# Reading a Nanobody Interface on the YopX Protein Domain-Containing Protein, Step by Step

The target is a YopX protein domain-containing protein, and the binder is a nanobody.

Target sequence: MRDILFKAKRLSDGAWVEGYLYRLHDSLNPFIMLRNRHGEAYEVDPSTVCEYTGLTNRNRKKIFEGDIIRWTNWKGEQKEAPVCYDPEWNRFCVWLNGAESMGANKHLSTSGIEIISNIHDGEGGQ

Starting nanobody: QVQLQESGGGLVQAGGSLRLSCAGSGRTSLGYYMAWFRQAPGKEREFVSSITRDGKGTVYRDSVKGRFTIARDNAANAVYLQMNSLKPEDTAVYYCAALQGRRSRPYWGQGTQVTVSS

Modelled complex:
Amino acid sequence: MRDILFKAKRLSDGAWVEGYLYRLHDSLNPFIMLRNRHGEAYEVDPSTVCEYTGLTNRNRKKIFEGDIIRWTNWKGEQKEAPVCYDPEWNRFCVWLNGAESMGANKHLSTSGIEIISNIHDGEGGQ
Amino acid sequence: QVQLQESGGGLVQAGGSLRLSCAGSGRTSLGYYMAWFRQAPGKEREFVSSITRDGKGTVYRDSVKGRFTIARDNAANAVYLQMNSLKPEDTAVYYCAALQGRRSRPYWGQGTQVTVSS
């Protein structure tokens, strides 16, 4: 159902790129091929690879693994948490409670989600 | 499996400082990414700060920028949170968390109580 997409920081300048993840034979690092009509591909930092969750916010921004998101729950409380993956349930979730792993899709209104940063922001930029 | 042990919590006056530590054990380093979360009474756990595996990237929630500093010492297999200019709203149980890689669940410590009195 969802597209299989990733984002990662390209090694040359640390900028985020989004698209199809692949490896070349004997390459140390993976590449991302952009989905645009130009077919551009960039070598990326493997430690920054983030998978698309299949969710978008009201501005049509895709939400990725590792994004730090902000939203207001139905009780009016503002929340922030990184998006993570729960392998026990094979779903994306938010880091709210280690004992209560809740899928990100189950308790979030996508219209109210703001992407404020990613846990990899600042990597490689020293 | 990564085992996480927090320490350094306690009672401190507003404006004071505390340094939290998170020590890990196991066959590998503390995972790819380390983070601190906190949970105040009656509230959900919230993100505070994170640090990349190599220590070069850090993220802070807006309300702690400039007051808190996250650091790691890979030789000691530890992550630290230096908390300065503490305010009563910083009162919470602080949890260390680790992500071992893509598509892995986070590991959590047991938490350490920080109480800031006015």

Residues are numbered sequentially along each chain shown, not by an antibody scheme. Structures and binding effects alike are computed, best read as reasonable estimates from a prediction model and not as measurements.

## Step 1: Serine 104 to threonine

Ser104 sits in the nanobody's CDR3, where it only grazes Tyr85 and Pro87 of the target. The substitution adds one methyl group and keeps the hydroxyl.

On this prediction, serine 104 to threonine would make binding no different, so the starting design remains the current lead. Thr104 still brushes the target's Tyr85, while Ala97 of the binder loses its contact with target Trp95. The likely reason is that so small a change, at a residue so lightly engaged, has little to alter.

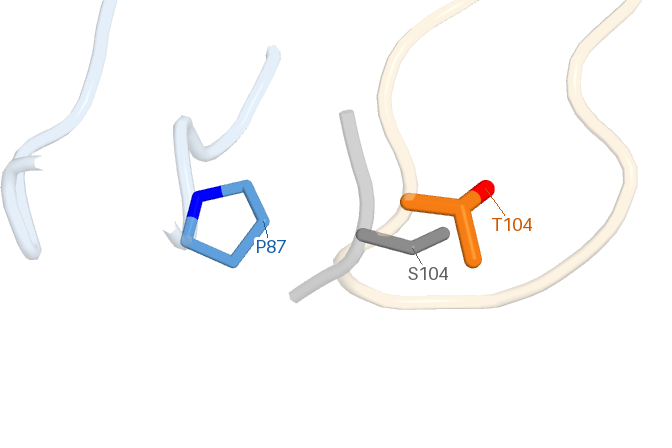
Close-up of serine 104 to threonine near the target's Pro87, with the old side chain in gray, the new one in orange and the target in blue. These views use one predicted model apiece and draw its polar contacts as dashes; some don't hold up in repeat predictions, and the text doesn't count them.

## Step 2: Tyrosine 33 to tryptophan

Tyr33 lies in CDR1. It hydrogen-bonds to the backbone of target Ser47 and to His120, and rests against Ile119 and His120.

According to the structural model, tyrosine 33 to tryptophan greatly increases binding to the target, and the variant becomes the current lead. Trp33 gives up those hydrogen bonds and lies against the target's Pro82 and Ile119. Elsewhere, the binder's Arg103 gains a salt bridge with target Glu65, while Ala97 and Leu99 let go of Trp95. A plausible reason is that a larger, less polar aromatic ring suits the nonpolar surface of Pro82 and Ile119.

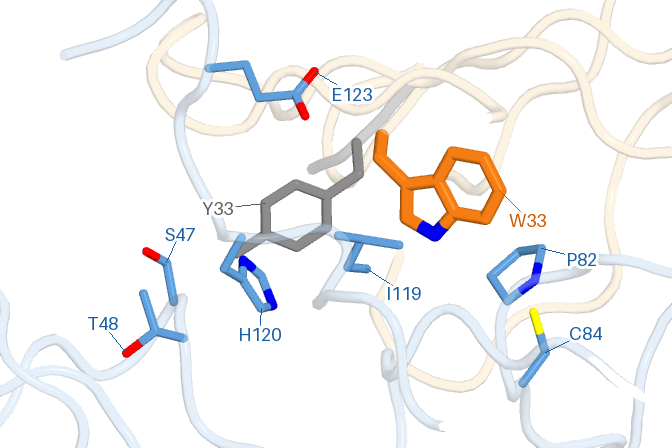
Close-up of tyrosine 33 to tryptophan, with target residues Ser47, Thr48, Pro82, Cys84, Ile119, His120 and Glu123.

## Step 3: Tryptophan 33 to leucine, with aspartate 54 to serine

Two substitutions arrive together. Trp33 in CDR1 rests against the target's Pro82 and Ile119. Asp54 in CDR2 makes no lasting contact with the target.

The pair is predicted to leave the binder's hold on the target tighter than that of the current lead, and it takes over as lead. Leu33 now lies against target Trp95 and Ile119, and Ser54 hydrogen-bonds to Glu123, as does the binder's Thr52. Some contacts go, including the salt bridge from Arg105 to target Asp86. Replacing an acidic side chain with a neutral, polar one near Glu123 probably helps, but the two changes were not separated, so neither can claim the gain.

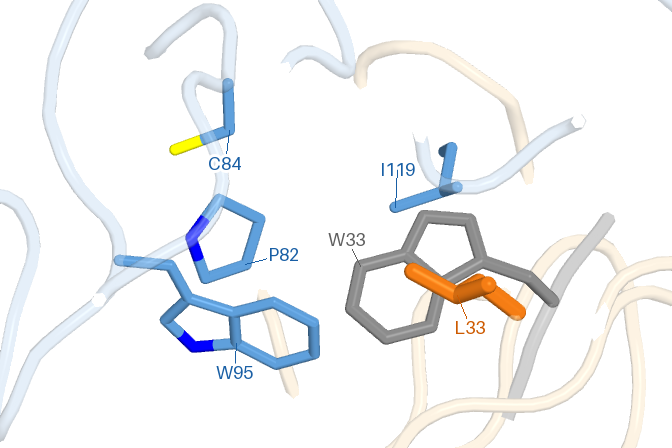
Close-up of tryptophan 33 to leucine, with target residues Pro82, Cys84, Trp95 and Ile119.

## Step 4: Glycine 57 to isoleucine

Gly57 is in CDR2. Having no side chain, it just skims the target's Ile119, Asp121 and Glu123.

On this prediction, glycine 57 to isoleucine would make binding far weaker, and the current lead stays. The model no longer places residue 57 reliably against the target, so there are no new contacts to read. The likely problem is size: a branched side chain needs room where glycine needed none.

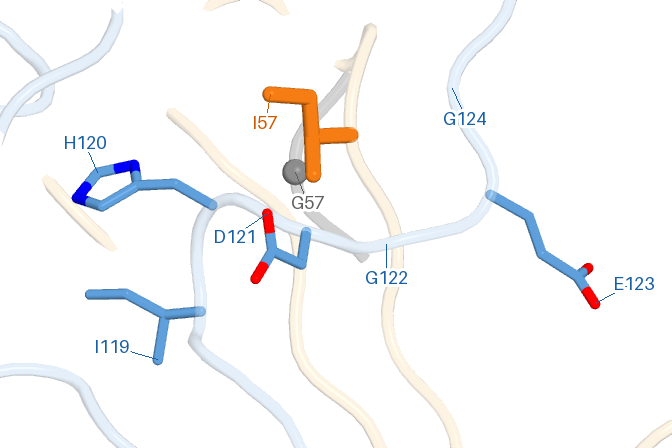
Close-up of glycine 57 to isoleucine, with target residues Ile119, His120, Asp121, Gly122, Glu123 and Gly124.

## Step 5: Valine 59 to proline, with arginine 102 to serine

Val59 in CDR2 rests against target Ile68 and Ile119. Arg102 in CDR3 forms a salt bridge with the target's Glu65, hydrogen-bonds to the backbone of Val49, and lies along both residues.

According to the structural model, this pair greatly decreases binding to the target, and the lead is unchanged. Pro59 keeps both of valine's contacts, whereas Ser102 merely brushes Glu65. The short, neutral serine cannot replace arginine's charge, which may explain much of the loss, though a cost from proline cannot be excluded.

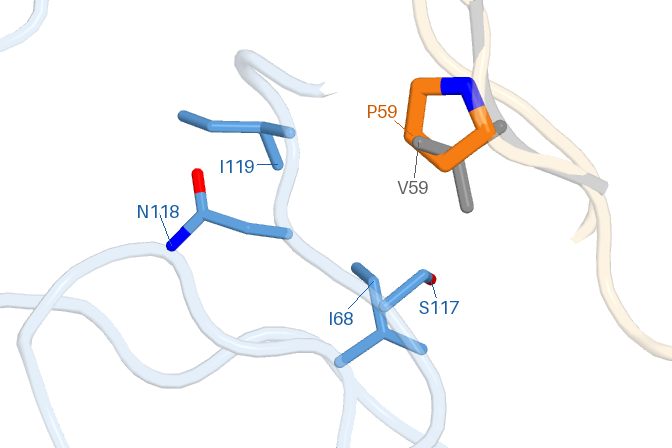
Close-up of valine 59 to proline, with target residues Ile68, Ser117, Asn118 and Ile119.

## Step 6: Lysine 56 to asparagine, with arginine 103 to aspartate

Lys56 in CDR2 lies against target Glu123. Arg103 in CDR3 forms salt bridges with the target's Glu51 and Glu65 and rests on Tyr85.

The pair is predicted to leave the binder's hold on the target far looser than that of the current lead, which is retained. Neither new residue is placed dependably at the interface. Aspartate 103 would set a negative charge where the target already presents two glutamates, a probable source of repulsion. The share owed to asparagine 56 remains unknown.

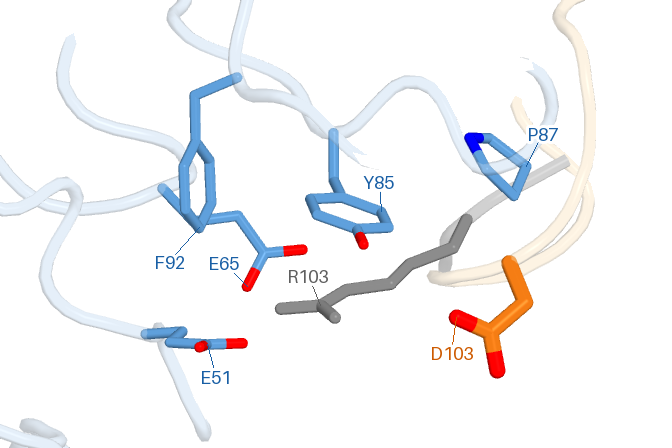
Close-up of arginine 103 to aspartate, with target residues Glu51, Glu65, Tyr85, Pro87 and Phe92.

## Step 7: Arginine 102 to histidine

Here Arg102 changes alone. In the current lead it pairs with target Glu65, hydrogen-bonds to the backbone of Val49 and lies along both.

On this prediction, arginine 102 to histidine would make binding far weaker, and the lead stands. His102 still hydrogen-bonds to Glu65 and rests on Glu51, but the salt bridge is gone. In CDR1, Tyr32 loses His120 and Leu33 loses Trp95. Histidine is shorter and usually uncharged, so it probably answers the acidic Glu65 less well.

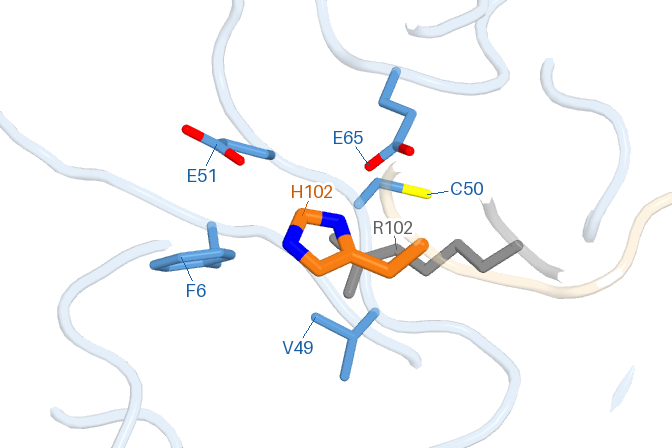
Close-up of arginine 102 to histidine, with target residues Phe6, Val49, Cys50, Glu51 and Glu65.

## Step 8: Tyrosine 32 to aspartate, with glycine 57 to leucine

Tyr32 in CDR1 hydrogen-bonds to target His120 and rests against it. Gly57 in CDR2 skims Ile119, Asp121 and Glu123.

According to the structural model, this pair greatly decreases binding to the target, and the lead is kept. Neither new side chain settles into a trustworthy position. Leucine, like the isoleucine tried earlier at 57, is probably too bulky there. Losing the aromatic ring at 32 may also matter, and the pair cannot separate the two.

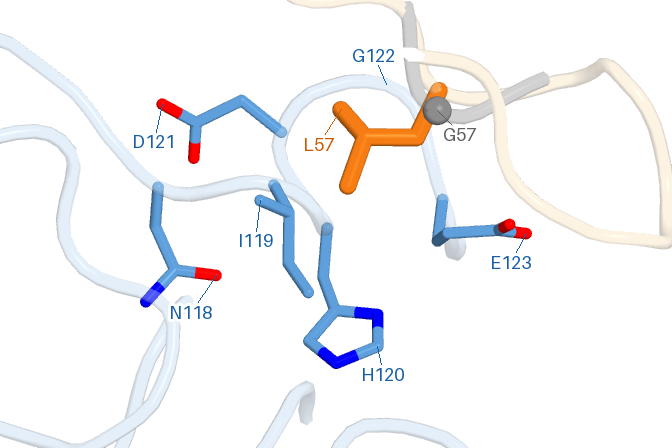
Close-up of glycine 57 to leucine, the variant laid onto the earlier design's pose, with target residues Asn118, Ile119, His120, Asp121, Gly122 and Glu123.

## Step 9: Arginine 102 to leucine, with arginine 105 to glycine

Both residues are in CDR3. Arg102 makes the Glu65 salt bridge and the Val49 contacts, and Arg105 forms a salt bridge with target Glu88.

The pair is predicted to leave the binder's hold on the target far looser than that of the current lead, which remains in place. Neither replacement is positioned with confidence. Two positive charges facing an acidic surface disappear at once, a likely reason for the loss, but not one that can be divided between them.

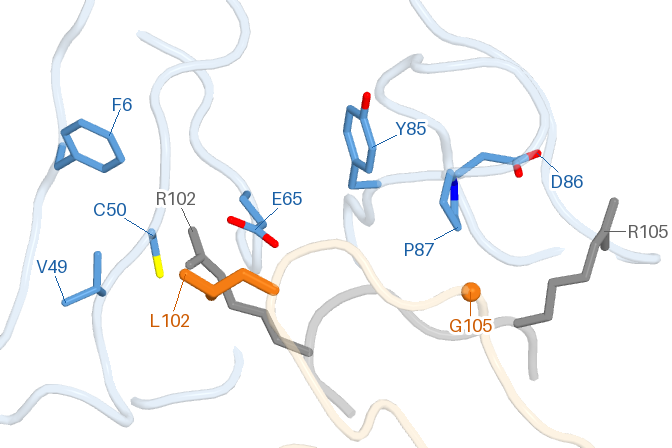
Close-up of arginine 102 to leucine and arginine 105 to glycine, with target residues Phe6, Val49, Cys50, Glu65, Tyr85, Asp86 and Pro87.

## Step 10: Alanine 97 to methionine, with arginine 105 to histidine

Ala97 in CDR3 rests against target Trp95. Arg105, also in CDR3, forms a salt bridge with Glu88.

On this prediction, the pair would make binding stronger, and it becomes the current lead. Met97 has no lasting contact with the target, and His105 rests on Pro87. In the framework, Glu44 exchanges its salt bridge with target Lys79 for hydrogen bonds to Asn73 and Lys79, while Leu33 and Ala35 lose Trp95. These contacts do not clearly explain the gain, and the pair leaves its source open.

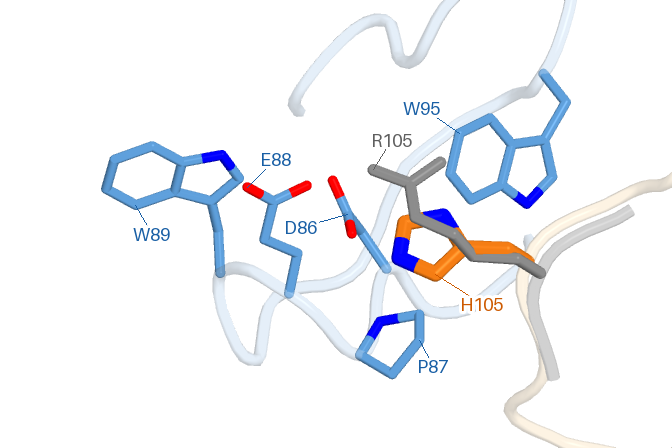
Close-up of arginine 105 to histidine, with target residues Asp86, Pro87, Glu88, Trp89 and Trp95.

## Step 11: Histidine 105 to arginine

This substitution restores arginine at 105 while Met97 stays. His105 rests on target Pro87.

According to the structural model, histidine 105 to arginine leaves binding to the target essentially unaffected, and the lead does not change. Arg105 forms salt bridges with the target's Asp86 and Glu88 and lies against Pro87 and Trp95. Despite these added contacts there is no predicted benefit, and the contacts do not say why.

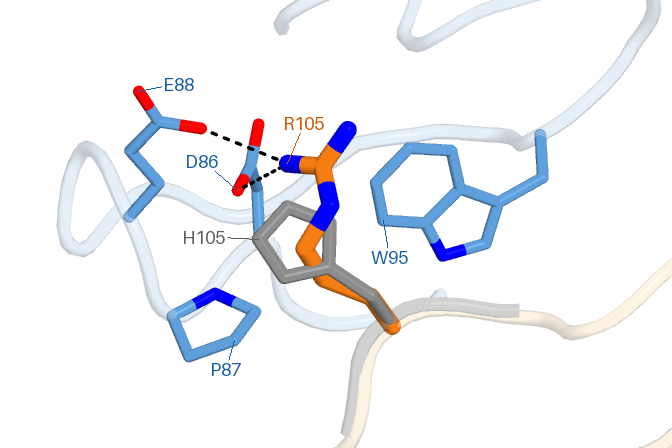
Close-up of histidine 105 to arginine, with target residues Asp86, Pro87, Glu88 and Trp95.

## Step 12: Arginine 102 to tryptophan, with arginine 103 to phenylalanine

In the current lead, Arg102 pairs with target Glu65 and lies along it and Val49. Arg103 forms salt bridges with Glu51 and Glu65 and rests on Tyr85.

The pair is predicted to leave the binder's hold on the target far looser than that of the current lead, which is kept. Trp102 spreads over the target's Glu65, Cys84, Tyr85 and Phe92, and Phe103 keeps Tyr85. Contact is plentiful, but both positive charges are gone, so aromatic surface probably cannot stand in for them beside the glutamates.

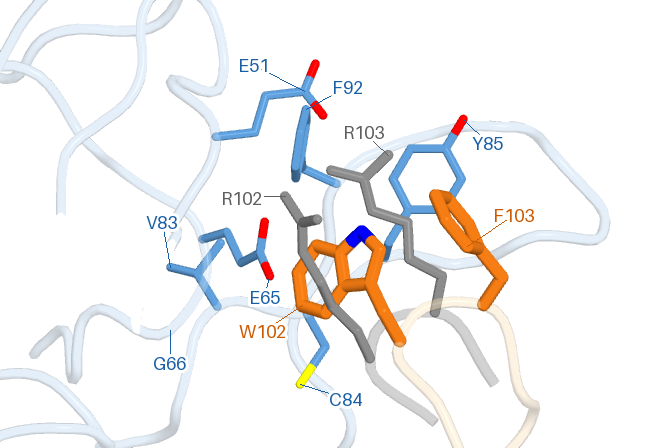
Close-up of arginine 102 to tryptophan and arginine 103 to phenylalanine, with target residues Glu51, Glu65, Gly66, Val83, Cys84, Tyr85 and Phe92.

## Step 13: Tyrosine 32 to histidine, with arginine 102 to asparagine

Tyr32 rests against target Ile119 and His120 and hydrogen-bonds to His120. Arg102 again holds Glu65 and Val49.

On this prediction, the pair would make binding far weaker, and the lead holds. His32 only skims its former partners. Asn102 hydrogen-bonds to the backbone of Val49 and to His120 and touches Glu65, but carries no charge to pair with it. That missing charge is a likely factor, alongside the weakened contact at 32.

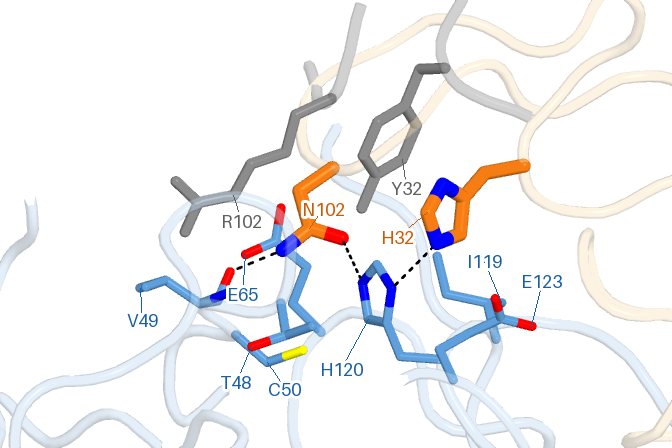
Close-up of arginine 102 to asparagine and tyrosine 32 to histidine, with target residues Thr48, Val49, Cys50, Glu65, Ile119, His120 and Glu123.

## Step 14: Arginine 102 to leucine

Leucine returns to position 102, this time alone. The arginine it replaces makes the salt bridge with target Glu65 and lies along Val49.

According to the structural model, arginine 102 to leucine greatly decreases binding to the target, and the lead is unchanged. Leu102 rests on Glu65 and gains a backbone-to-backbone hydrogen bond with Tyr85. A nonpolar side chain cannot pair with the glutamate, which probably accounts for much of the loss.

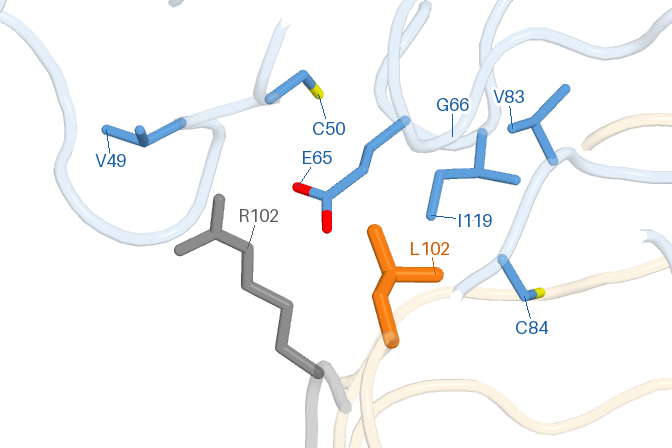
Close-up of arginine 102 to leucine, with target residues Val49, Cys50, Glu65, Gly66, Val83, Cys84 and Ile119.

## Step 15: Serine 54 to asparagine, with arginine 102 to methionine

Ser54 in CDR2 hydrogen-bonds to target Glu123, and Arg102 makes its salt bridge with Glu65.

The pair is predicted to leave the binder's hold on the target looser than that of the current lead, which stays. Asn54 barely reaches Ser47, and the hydrogen bonds to Glu123 from residues 54 and 52 both vanish. Met102 still lies against Glu65. Methionine is long but uncharged, so the lost salt bridge probably contributes, together with the loss at Glu123.

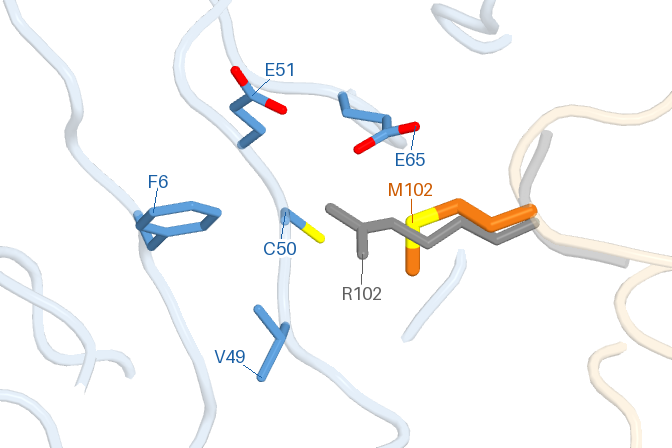
Close-up of arginine 102 to methionine, with target residues Phe6, Val49, Cys50, Glu51 and Glu65.

## The final design

The overall best is the lead set in step 10. It carries Leu33, Ser54, Met97 and His105, and is predicted to bind far more strongly than the starting design.

Final nanobody: QVQLQESGGGLVQAGGSLRLSCAGSGRTSLGYLMAWFRQAPGKEREFVSSITRSGKGTVYRDSVKGRFTIARDNAANAVYLQMNSLKPEDTAVYYCMALQGRRSHPYWGQGTQVTVSS

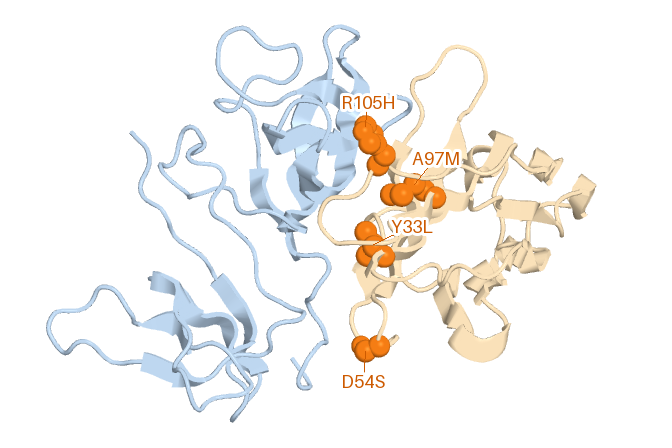
The whole final complex, with the target in pale blue, the binder in pale orange and the side chains that differ from the start as orange spheres.

## What this target wants from a binder

The predictions most clearly favor arginine at binder position 102, facing the target's Glu65. Every replacement tried there comes out weaker, and histidine and leucine do so on their own. Contact alone is not enough: the position appears to need a positive charge. Arg103, beside Glu51, Glu65 and Tyr85, probably matters for the same reason, though it was changed only alongside other residues.

Position 33 favors a nonpolar side chain against Ile119 and its neighbors. Tryptophan improves on tyrosine by itself; leucine does well too, but was tested only together with Ser54. Near Glu123, a small polar residue at 54 looks suitable, with the same caution. Position 57 favors glycine, since isoleucine alone is costly and leucine fails in a pair. Tyr32, against Ile119 and His120, is probably best kept.

Other positions are more forgiving. Serine and threonine are equivalent at 104, as are histidine and arginine at 105 once Met97 is present. What to avoid, then, is removing positive charge opposite Glu51 and Glu65, adding bulk at 57, and assuming that more contacts mean a stronger predicted hold.